Student: The target's only tryptophan lies in the helical surface that this nanobody faces. The target is a salmonid protein containing a rapsyn N-terminal myristoylation/linker domain.

Target sequence: MGQDQTKQQVEKGLKLYQANQTDKALHVWTKVLEKTSDPGGKFRVLGCLITAHSEMGKYKEMLKVKQRERESPCQIH

Starting nanobody: QVQLVESGGGLVQAGGSLRLSCAASGFTSGILNMYWYRQAPGKEREWVAAIYLMLESIRYADSVKGRFTISRDNAKNTVYLQMNSLKPEDTAVYYCNVLVLLSDGGTERYWGQGTQVTVSA

Predicted starting complex, target first:
């Protein structure tokens, strides 16, 4: 997934989040994190995921934020 | 290393206003979130307001909605808390806090030393 597509998908997630469709936003951002080759886009989407999960707090859902597993951009690439 | 320095606290009468500032130095482009917390004597520290930079959103605790405004000045790496219609129950030490996303994917949280706000009846 290239830089332009990454930016578009991050913004799609933001619109979903702002429309109170948080589960859909998380799904979009998780796919971006898995597929993007853009380091800047990866940083931004990881920030979105970290923040959205922190705001949701104590959810018991199976949705998982990969940053809790200590993923490193350097180690991934 | 990020350093946070709060200022603007003081003594004010109920109904008055104060503007708190938090200056960040050593700031990198990795800040995700900027927060204000407060701690009244004998109570646990509580969240007051947040700017979520990547989500482009702002949140407030119910107790301060409509009275407090959080804002940011990118040019000065400074976050503000405008506090209006102050009440005695707003009396607390106010803390600035930032969450940083590191290049290795980890996160780090920084606290300021706090500034005292005292609201007299």
């Amino acid at each position: 997934m290239g830089q332009d597509q990454t930016k578009q998908q991050v913004e799609k997630g933001l619109k979903l989040y702002q429309a109170n469709q948080t589960d859909k936003a998380l799904h979009v951002w998780t796919k971006v994190l898995e597929k993007t080759s853009d380091p800047g886009g990866k940083f931004r989407v990881l920030g979105c995921l970290i923040t959205a999960h922190s705001e949701m707090g104590k959810y018991k859902e199976m949705l998982k934020v990969k940053q809790r597993e200590r993923e490193s951009p350097c180690q991934i690439h | 290393q990020v350093q946070l320095v709060e200022s603007g606290g003081g003594l004010v009468q109920a109904g008055g206003s104060l503007r708190l500032s938090c200056a960040a130095s050593g700031f990198t482009s990795g800040i995700l979130n900027m927060y204000w917390y407060r701690q009244a004597p004998g109570k646990e520290r509580e969240w007051v307001a947040a700017i979520y930079l990547m989500l482009e959103s702002i949140r407030y605790a119910d107790s301060v909605k409509g009275r407090f405004t959080i804002s940011r000045d990118n040019a000065k790496n400074t976050v503000y808390l405008q506090m209006n219609s102050l009440k005695p129950e707003d009396t607390a030490v106010y803390y600035c806090n930032v969450l940083v996303l590191l290049s290795d994917g980890g996160t780090e949280r920084y606290w300021g030393q706090g500034t005292q706000v005292t609201v007299s009846a």

How do the two meet?

Tutor: The binder's CDR2 loop lies against that tryptophan, Trp29, and the target's Tyr17, Thr51 and Glu55. CDR1 and CDR3 cover a neighboring stretch from the target's Phe43 to Ile50. Numbering is sequential along each chain, rather than by an antibody scheme. All structures and outcomes here are computed, with predicted complexes judged at their interface, and none is measured.

Student: What does G30D do in CDR1?

Tutor: Predicted affinity falls. The glycine only grazes the target's Phe43, while aspartate rests against it, and the binder's Met54 loses the target's Cys48. A carboxylate is probably a poor neighbor for that nonpolar ring.

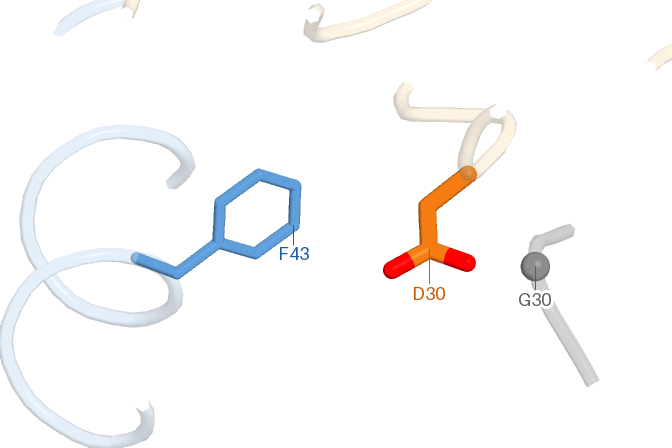
G30D beside the target's Phe43, with the old residue gray, the new one orange and the target blue. These views use one predicted model apiece and draw its polar contacts as dashes; the discussion ignores those that don't recur across predictions.

Student: And Y52F, in CDR2?

Tutor: Predicted affinity is essentially unchanged, so tyrosine stays. Both rings lie against the target's Thr51 and Glu55, which suggests that the hydroxyl adds little.

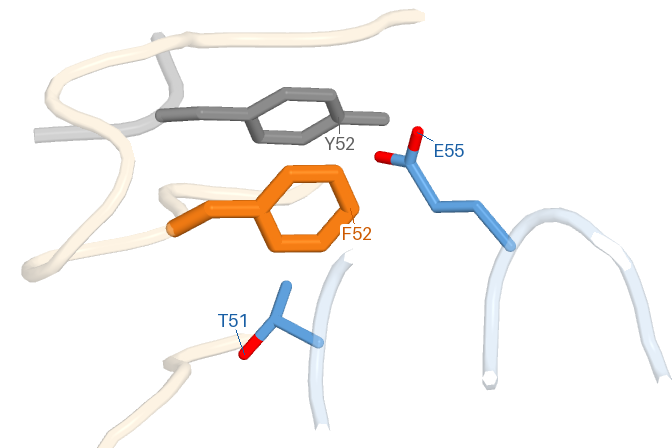
Y52F with the target's Thr51 and Glu55.

Student: What about L55K, in the same loop?

Tutor: It is strongly disfavored by the calculation. Leucine nestles among the target's Tyr17, Trp29, Cys48 and Thr51. With lysine, the binder cannot be placed reliably, so there are no new contacts to read. Burying a charge in that largely nonpolar pocket is the likely cost.

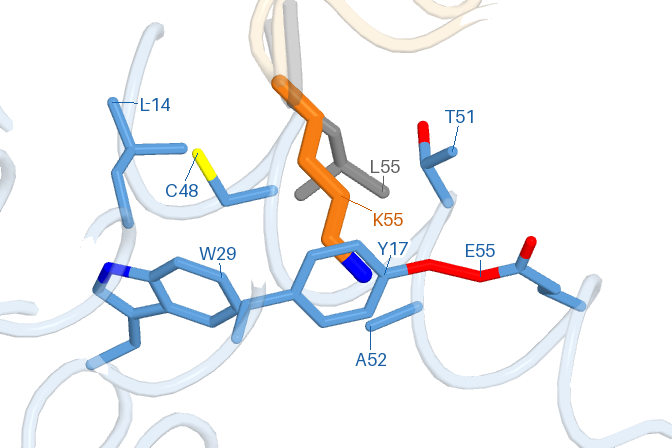
L55K laid onto the earlier pose, near the target's Tyr17, Trp29, Cys48 and Thr51.

Student: How does S57R fare, two positions along?

Tutor: Predicted affinity rises, making this the best design so far. Serine hardly reaches the target's Tyr17, whereas arginine lies along the target's Glu55 and forms a salt bridge with it. Its length and positive charge seem to suit that acidic spot. The binder also resettles: its Asn33 switches hydrogen bond partner from the target's Thr51 to Ser54, and its Arg59 lets go of the target's Tyr17.

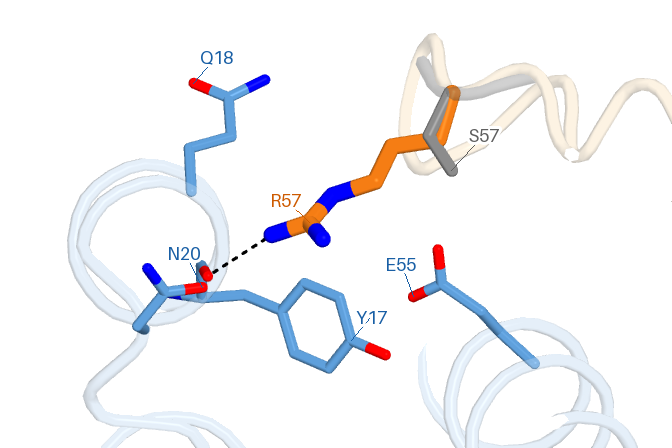
S57R with the target's Tyr17, Asn20 and Glu55, the old binder laid onto the new pose.

Student: With Arg57 in place, what does Y35V do at the end of CDR1?

Tutor: The calculation disfavors it. Tyrosine only brushes the target's Ser54, and valine makes no lasting contact. So small a loss hardly explains the result, though the ring may support the binder's own loops.

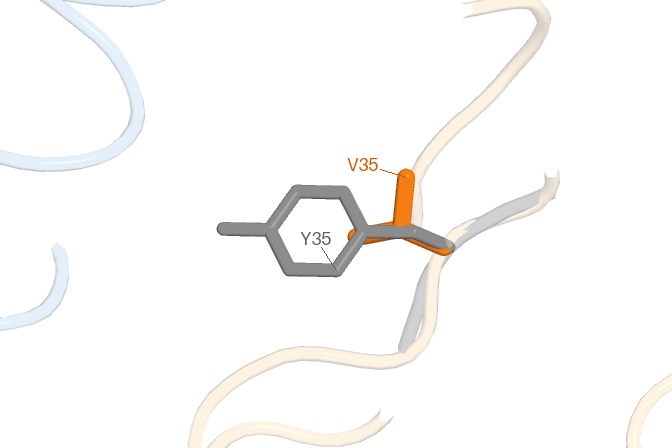
Y35V, with the old binder laid onto the new pose and no target residue close enough to draw.

Student: And E108T, in CDR3?

Tutor: It makes no real difference to predicted affinity and is not kept. The binder moves, but neither glutamate nor threonine engages the target consistently in these models.

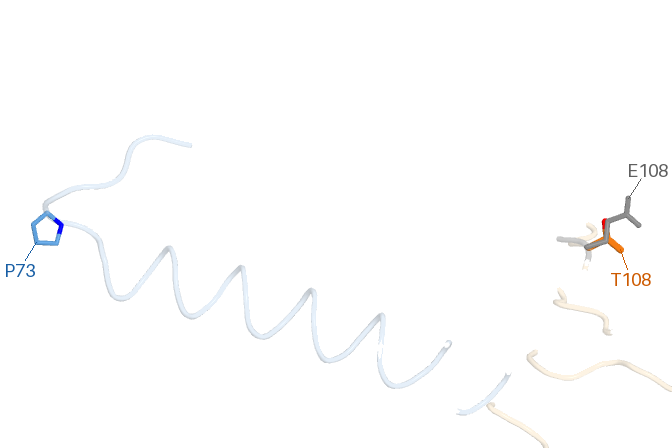
E108T near the target's Pro73.

Student: What happens with Y52H and L55I together in CDR2?

Tutor: The pair is disfavored by the calculation. Histidine hydrogen bonds to the target's Glu55 but gives up tyrosine's contact with the target's Ser54. Isoleucine gains the target's Leu14 and Cys48 while losing Trp29, Ala52 and Glu55. As the binder repositions, its Asn33 returns to the target's Thr51. Poorer shape matching could be responsible, but neither substitution can be blamed separately.

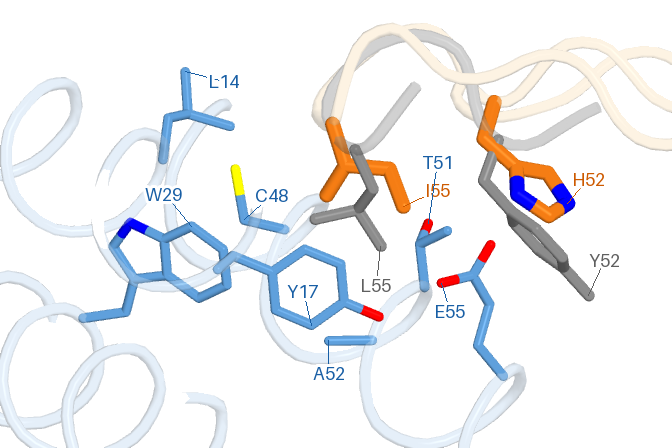
Y52H and L55I among the target's Leu14, Tyr17, Trp29, Thr51 and Glu55.

Student: What about L55V alone?

Tutor: This variant is favored by the calculation and becomes the best design so far. Valine keeps leucine's contacts with the target's Tyr17, Trp29 and Thr51, drops Ala52 and Glu55, and adds a hydrogen bond from its backbone to the target's Gln18. The loop appears to find a better seat while keeping a nonpolar group in the pocket.

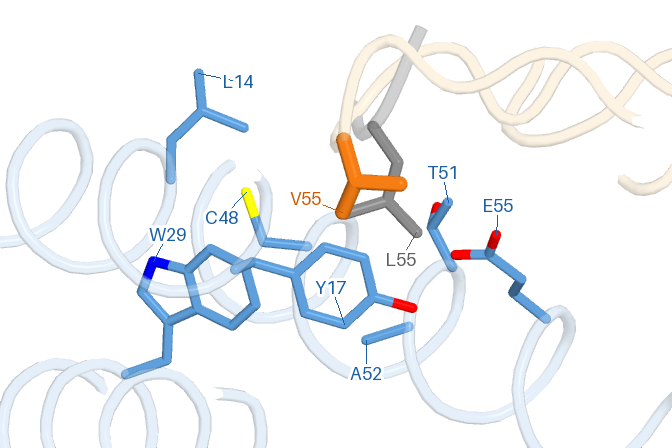
L55V with the target's Leu14, Tyr17, Trp29 and Thr51.

Student: Carrying Arg57 and Val55, how does T107Y fare in CDR3?

Tutor: Predicted affinity holds level, and threonine stays. Both residues touch the target's Ile50, and the longer tyrosine also reaches Met62 and Gln67. However, the binder tilts so that its Val55 trades the target's Trp29 for Leu14 and its Tyr52 leaves the target's Ser54. Gains and losses may cancel.

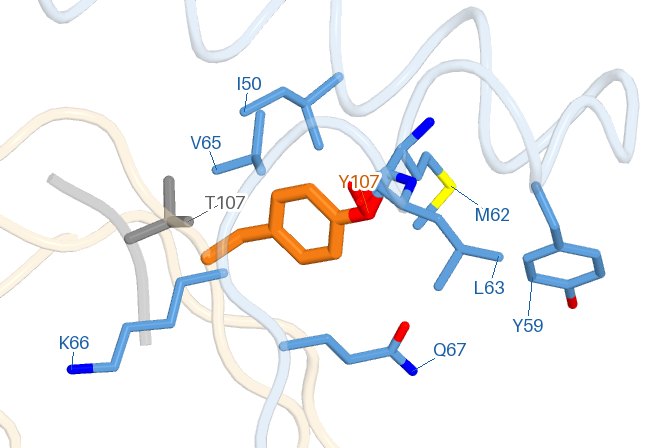
T107Y with the target's Ile50, Met62 and Gln67.

Student: And R57Y, back in CDR2?

Tutor: Predicted affinity falls sharply. In the best design so far, arginine bridges to the target's Glu55, lies against Tyr17, and hydrogen bonds to Asn20 and the Tyr17 backbone. The tyrosine variant has no trustworthy placement. Presumably a rigid, neutral ring cannot replace a flexible cation that donates hydrogen bonds in several directions.

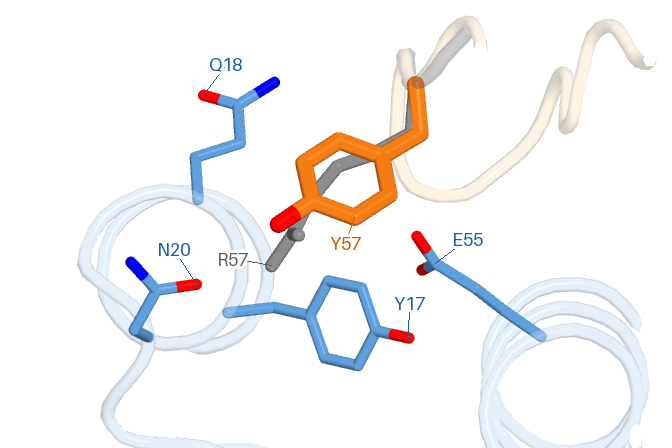
R57Y laid onto the earlier pose, near the target's Tyr17, Asn20 and Glu55.

Student: What does E108S do in CDR3?

Tutor: The calculation is indifferent, so glutamate remains. The binder adjusts its position, but serine, like the glutamate it replaces, finds no regular partner on the target.

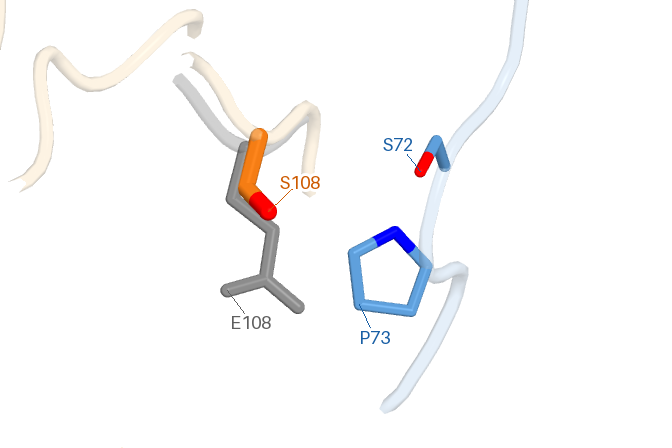
E108S near the target's Ser72 and Pro73, the old binder laid onto the new pose.

Student: How about G105N, in that same loop?

Tutor: Predicted affinity stays about where it is, and the substitution is dropped. Glycine skims the target's Leu46 and Cys74, while asparagine settles against Leu46. In the altered arrangement, the binder's Leu4, Thr107 and Glu108 gain the target's Ser72, Lys66 and Arg68 respectively, and its Trp47 loses the target's Lys58. Extra contacts evidently need not improve a prediction.

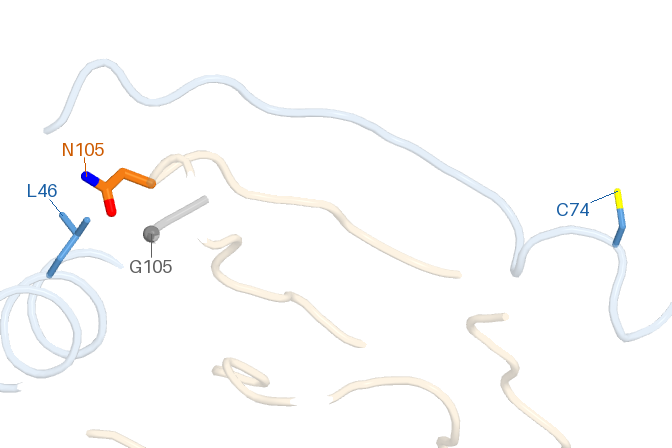
G105N with the target's Leu46 and Cys74.

Student: What about M34I in CDR1 combined with G105Y?

Tutor: The calculation favors the combination, which becomes the best design so far. The binder resettles, and tyrosine spreads over the target's Lys42, Phe43 and Leu46, a surface well suited to a broad ring and scarcely reached by glycine. Neither methionine nor isoleucine at 34 holds a target contact. Tyrosine offers the visible explanation, but Ile34 could help from within the fold, so the credit belongs to the pair.

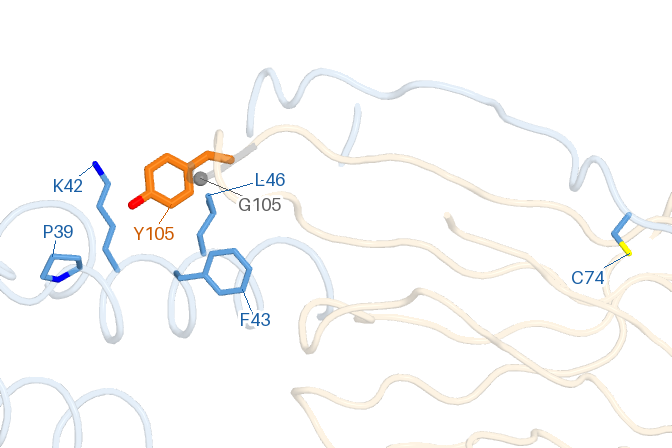
G105Y with the target's Lys42, Phe43 and Leu46.

Student: Keeping both, what does L102I do in CDR3?

Tutor: Predicted affinity falls. Leucine only grazes the target's Phe43 and Arg68, and isoleucine loses even that. More tellingly, the binder's Tyr105 comes away from the target's Lys42, Phe43 and Leu46. Branching closer to the backbone may reshape the loop that presents the ring.

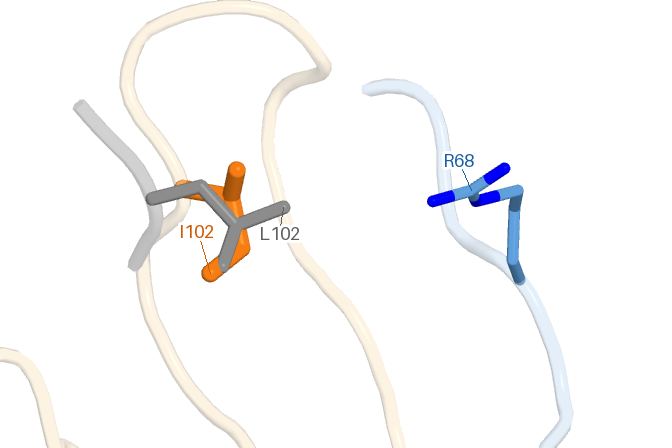
L102I near the target's Arg68.

Student: And L101E, next door?

Tutor: Predicted affinity barely moves, so leucine is retained. It touches the target's Phe43 and Leu46, while glutamate keeps only Phe43. Meanwhile, the binder's Asp104 gains a salt bridge to the target's Lys66, and its Thr107 a hydrogen bond to the target's Tyr59. These may offset the lost nonpolar contact.

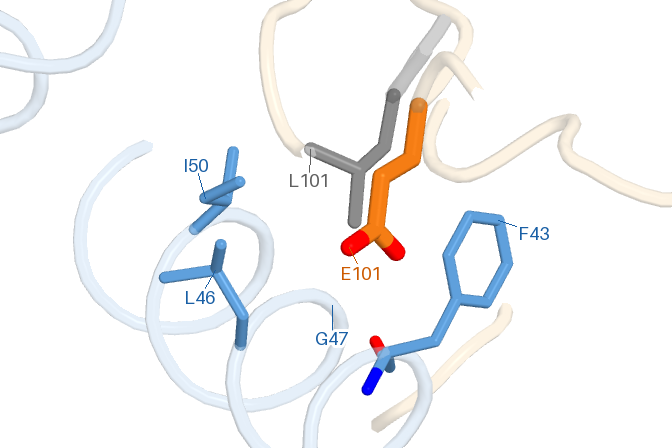
L101E with the target's Phe43, Leu46, Gly47 and Ile50.

Student: How does Y52K fare in CDR2?

Tutor: The calculation disfavors it heavily. Lysine still touches the target's Thr51 and Glu55, even forming a salt bridge with the latter, but loses Ser54. Around it, the binder's Asn33, Met54 and Arg57 lose contacts with the target's Ser54, Thr51 and Glu55 respectively. Since phenylalanine is tolerated earlier, a broad ring probably braces this region. Lysine may also crowd the binder's Arg57 and Arg59 with more positive charge.

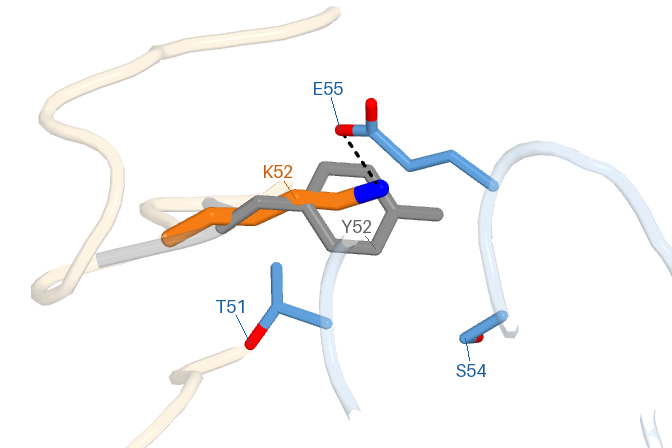
Y52K with the target's Thr51, Ser54 and Glu55.

Student: And V55F, in the same loop?

Tutor: Predicted affinity is much the same, and valine stays. Phenylalanine keeps valine's contacts with the target's Leu14, Tyr17, Trp29, Thr51 and Gln18, and adds Cys48 and Ala52. In exchange, the binder's Met54 loses the target's Arg44, its Glu56 loses the target's Gln18, and its Arg57 swaps the target's Asn20 for Gln18. The pocket thus seems to accept a large nonpolar group too, without rewarding the bulk.

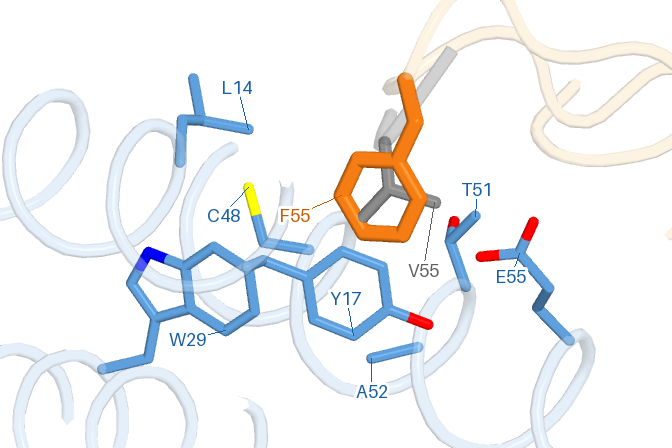
V55F among the target's Leu14, Tyr17, Trp29, Cys48, Thr51 and Ala52.

Student: Which design comes out best overall?

Tutor: The one carrying M34I, L55V, S57R and G105Y. Its predicted affinity is far above that of the starting design, and its interface is modelled with confidence.

Final sequence: QVQLVESGGGLVQAGGSLRLSCAASGFTSGILNIYWYRQAPGKEREWVAAIYLMVERIRYADSVKGRFTISRDNAKNTVYLQMNSLKPEDTAVYYCNVLVLLSDYGTERYWGQGTQVTVSA

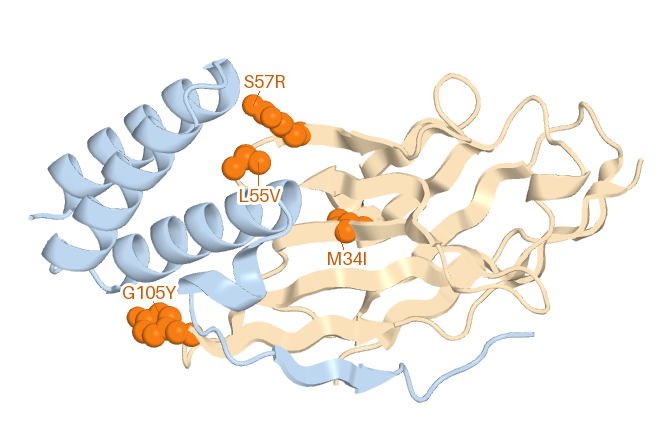
The final complex, with the target pale blue, the binder pale orange and the side chains that differ from the start as orange spheres.

Student: So what does this target want from a binder?

Tutor: The predictions put most weight on CDR2. They favor a nonpolar residue at binder position 55, in the pocket by the target's Tyr17 and Trp29. Valine improves on leucine, and phenylalanine matches valine. At 57 they favor arginine, joining the target's Glu55, Tyr17 and Asn20, and at 52 a tyrosine or phenylalanine ring over the target's Thr51 and Glu55. The binder's Asn33, Met54 and Arg59 complete this region.

The second patch runs from the target's Lys42 to Ile50 and is covered by the binder's Leu32, Leu101 and Tyr105. The predictions favor Tyr105 together with Ile34, and Leu102 appears to support the ring, while 101 tolerates glutamate. In the final model, binder residues 107 to 111 also pair through their backbone with the target's Lys66 to Ser72 stretch, and the binder's Glu108 and Arg109 form salt bridges with the target's Arg70 and Glu69. Substitutions at 107 and 108 are neutral in earlier designs, so the worth of those side chains is uncertain.

The calculation advises against lysine at binder position 52 or 55, tyrosine at 57, aspartate at 30, and His52 combined with Ile55. It also favors keeping Tyr35 and Leu102, although they hardly touch the target. Above all, it favors new contacts that leave the surrounding fit intact.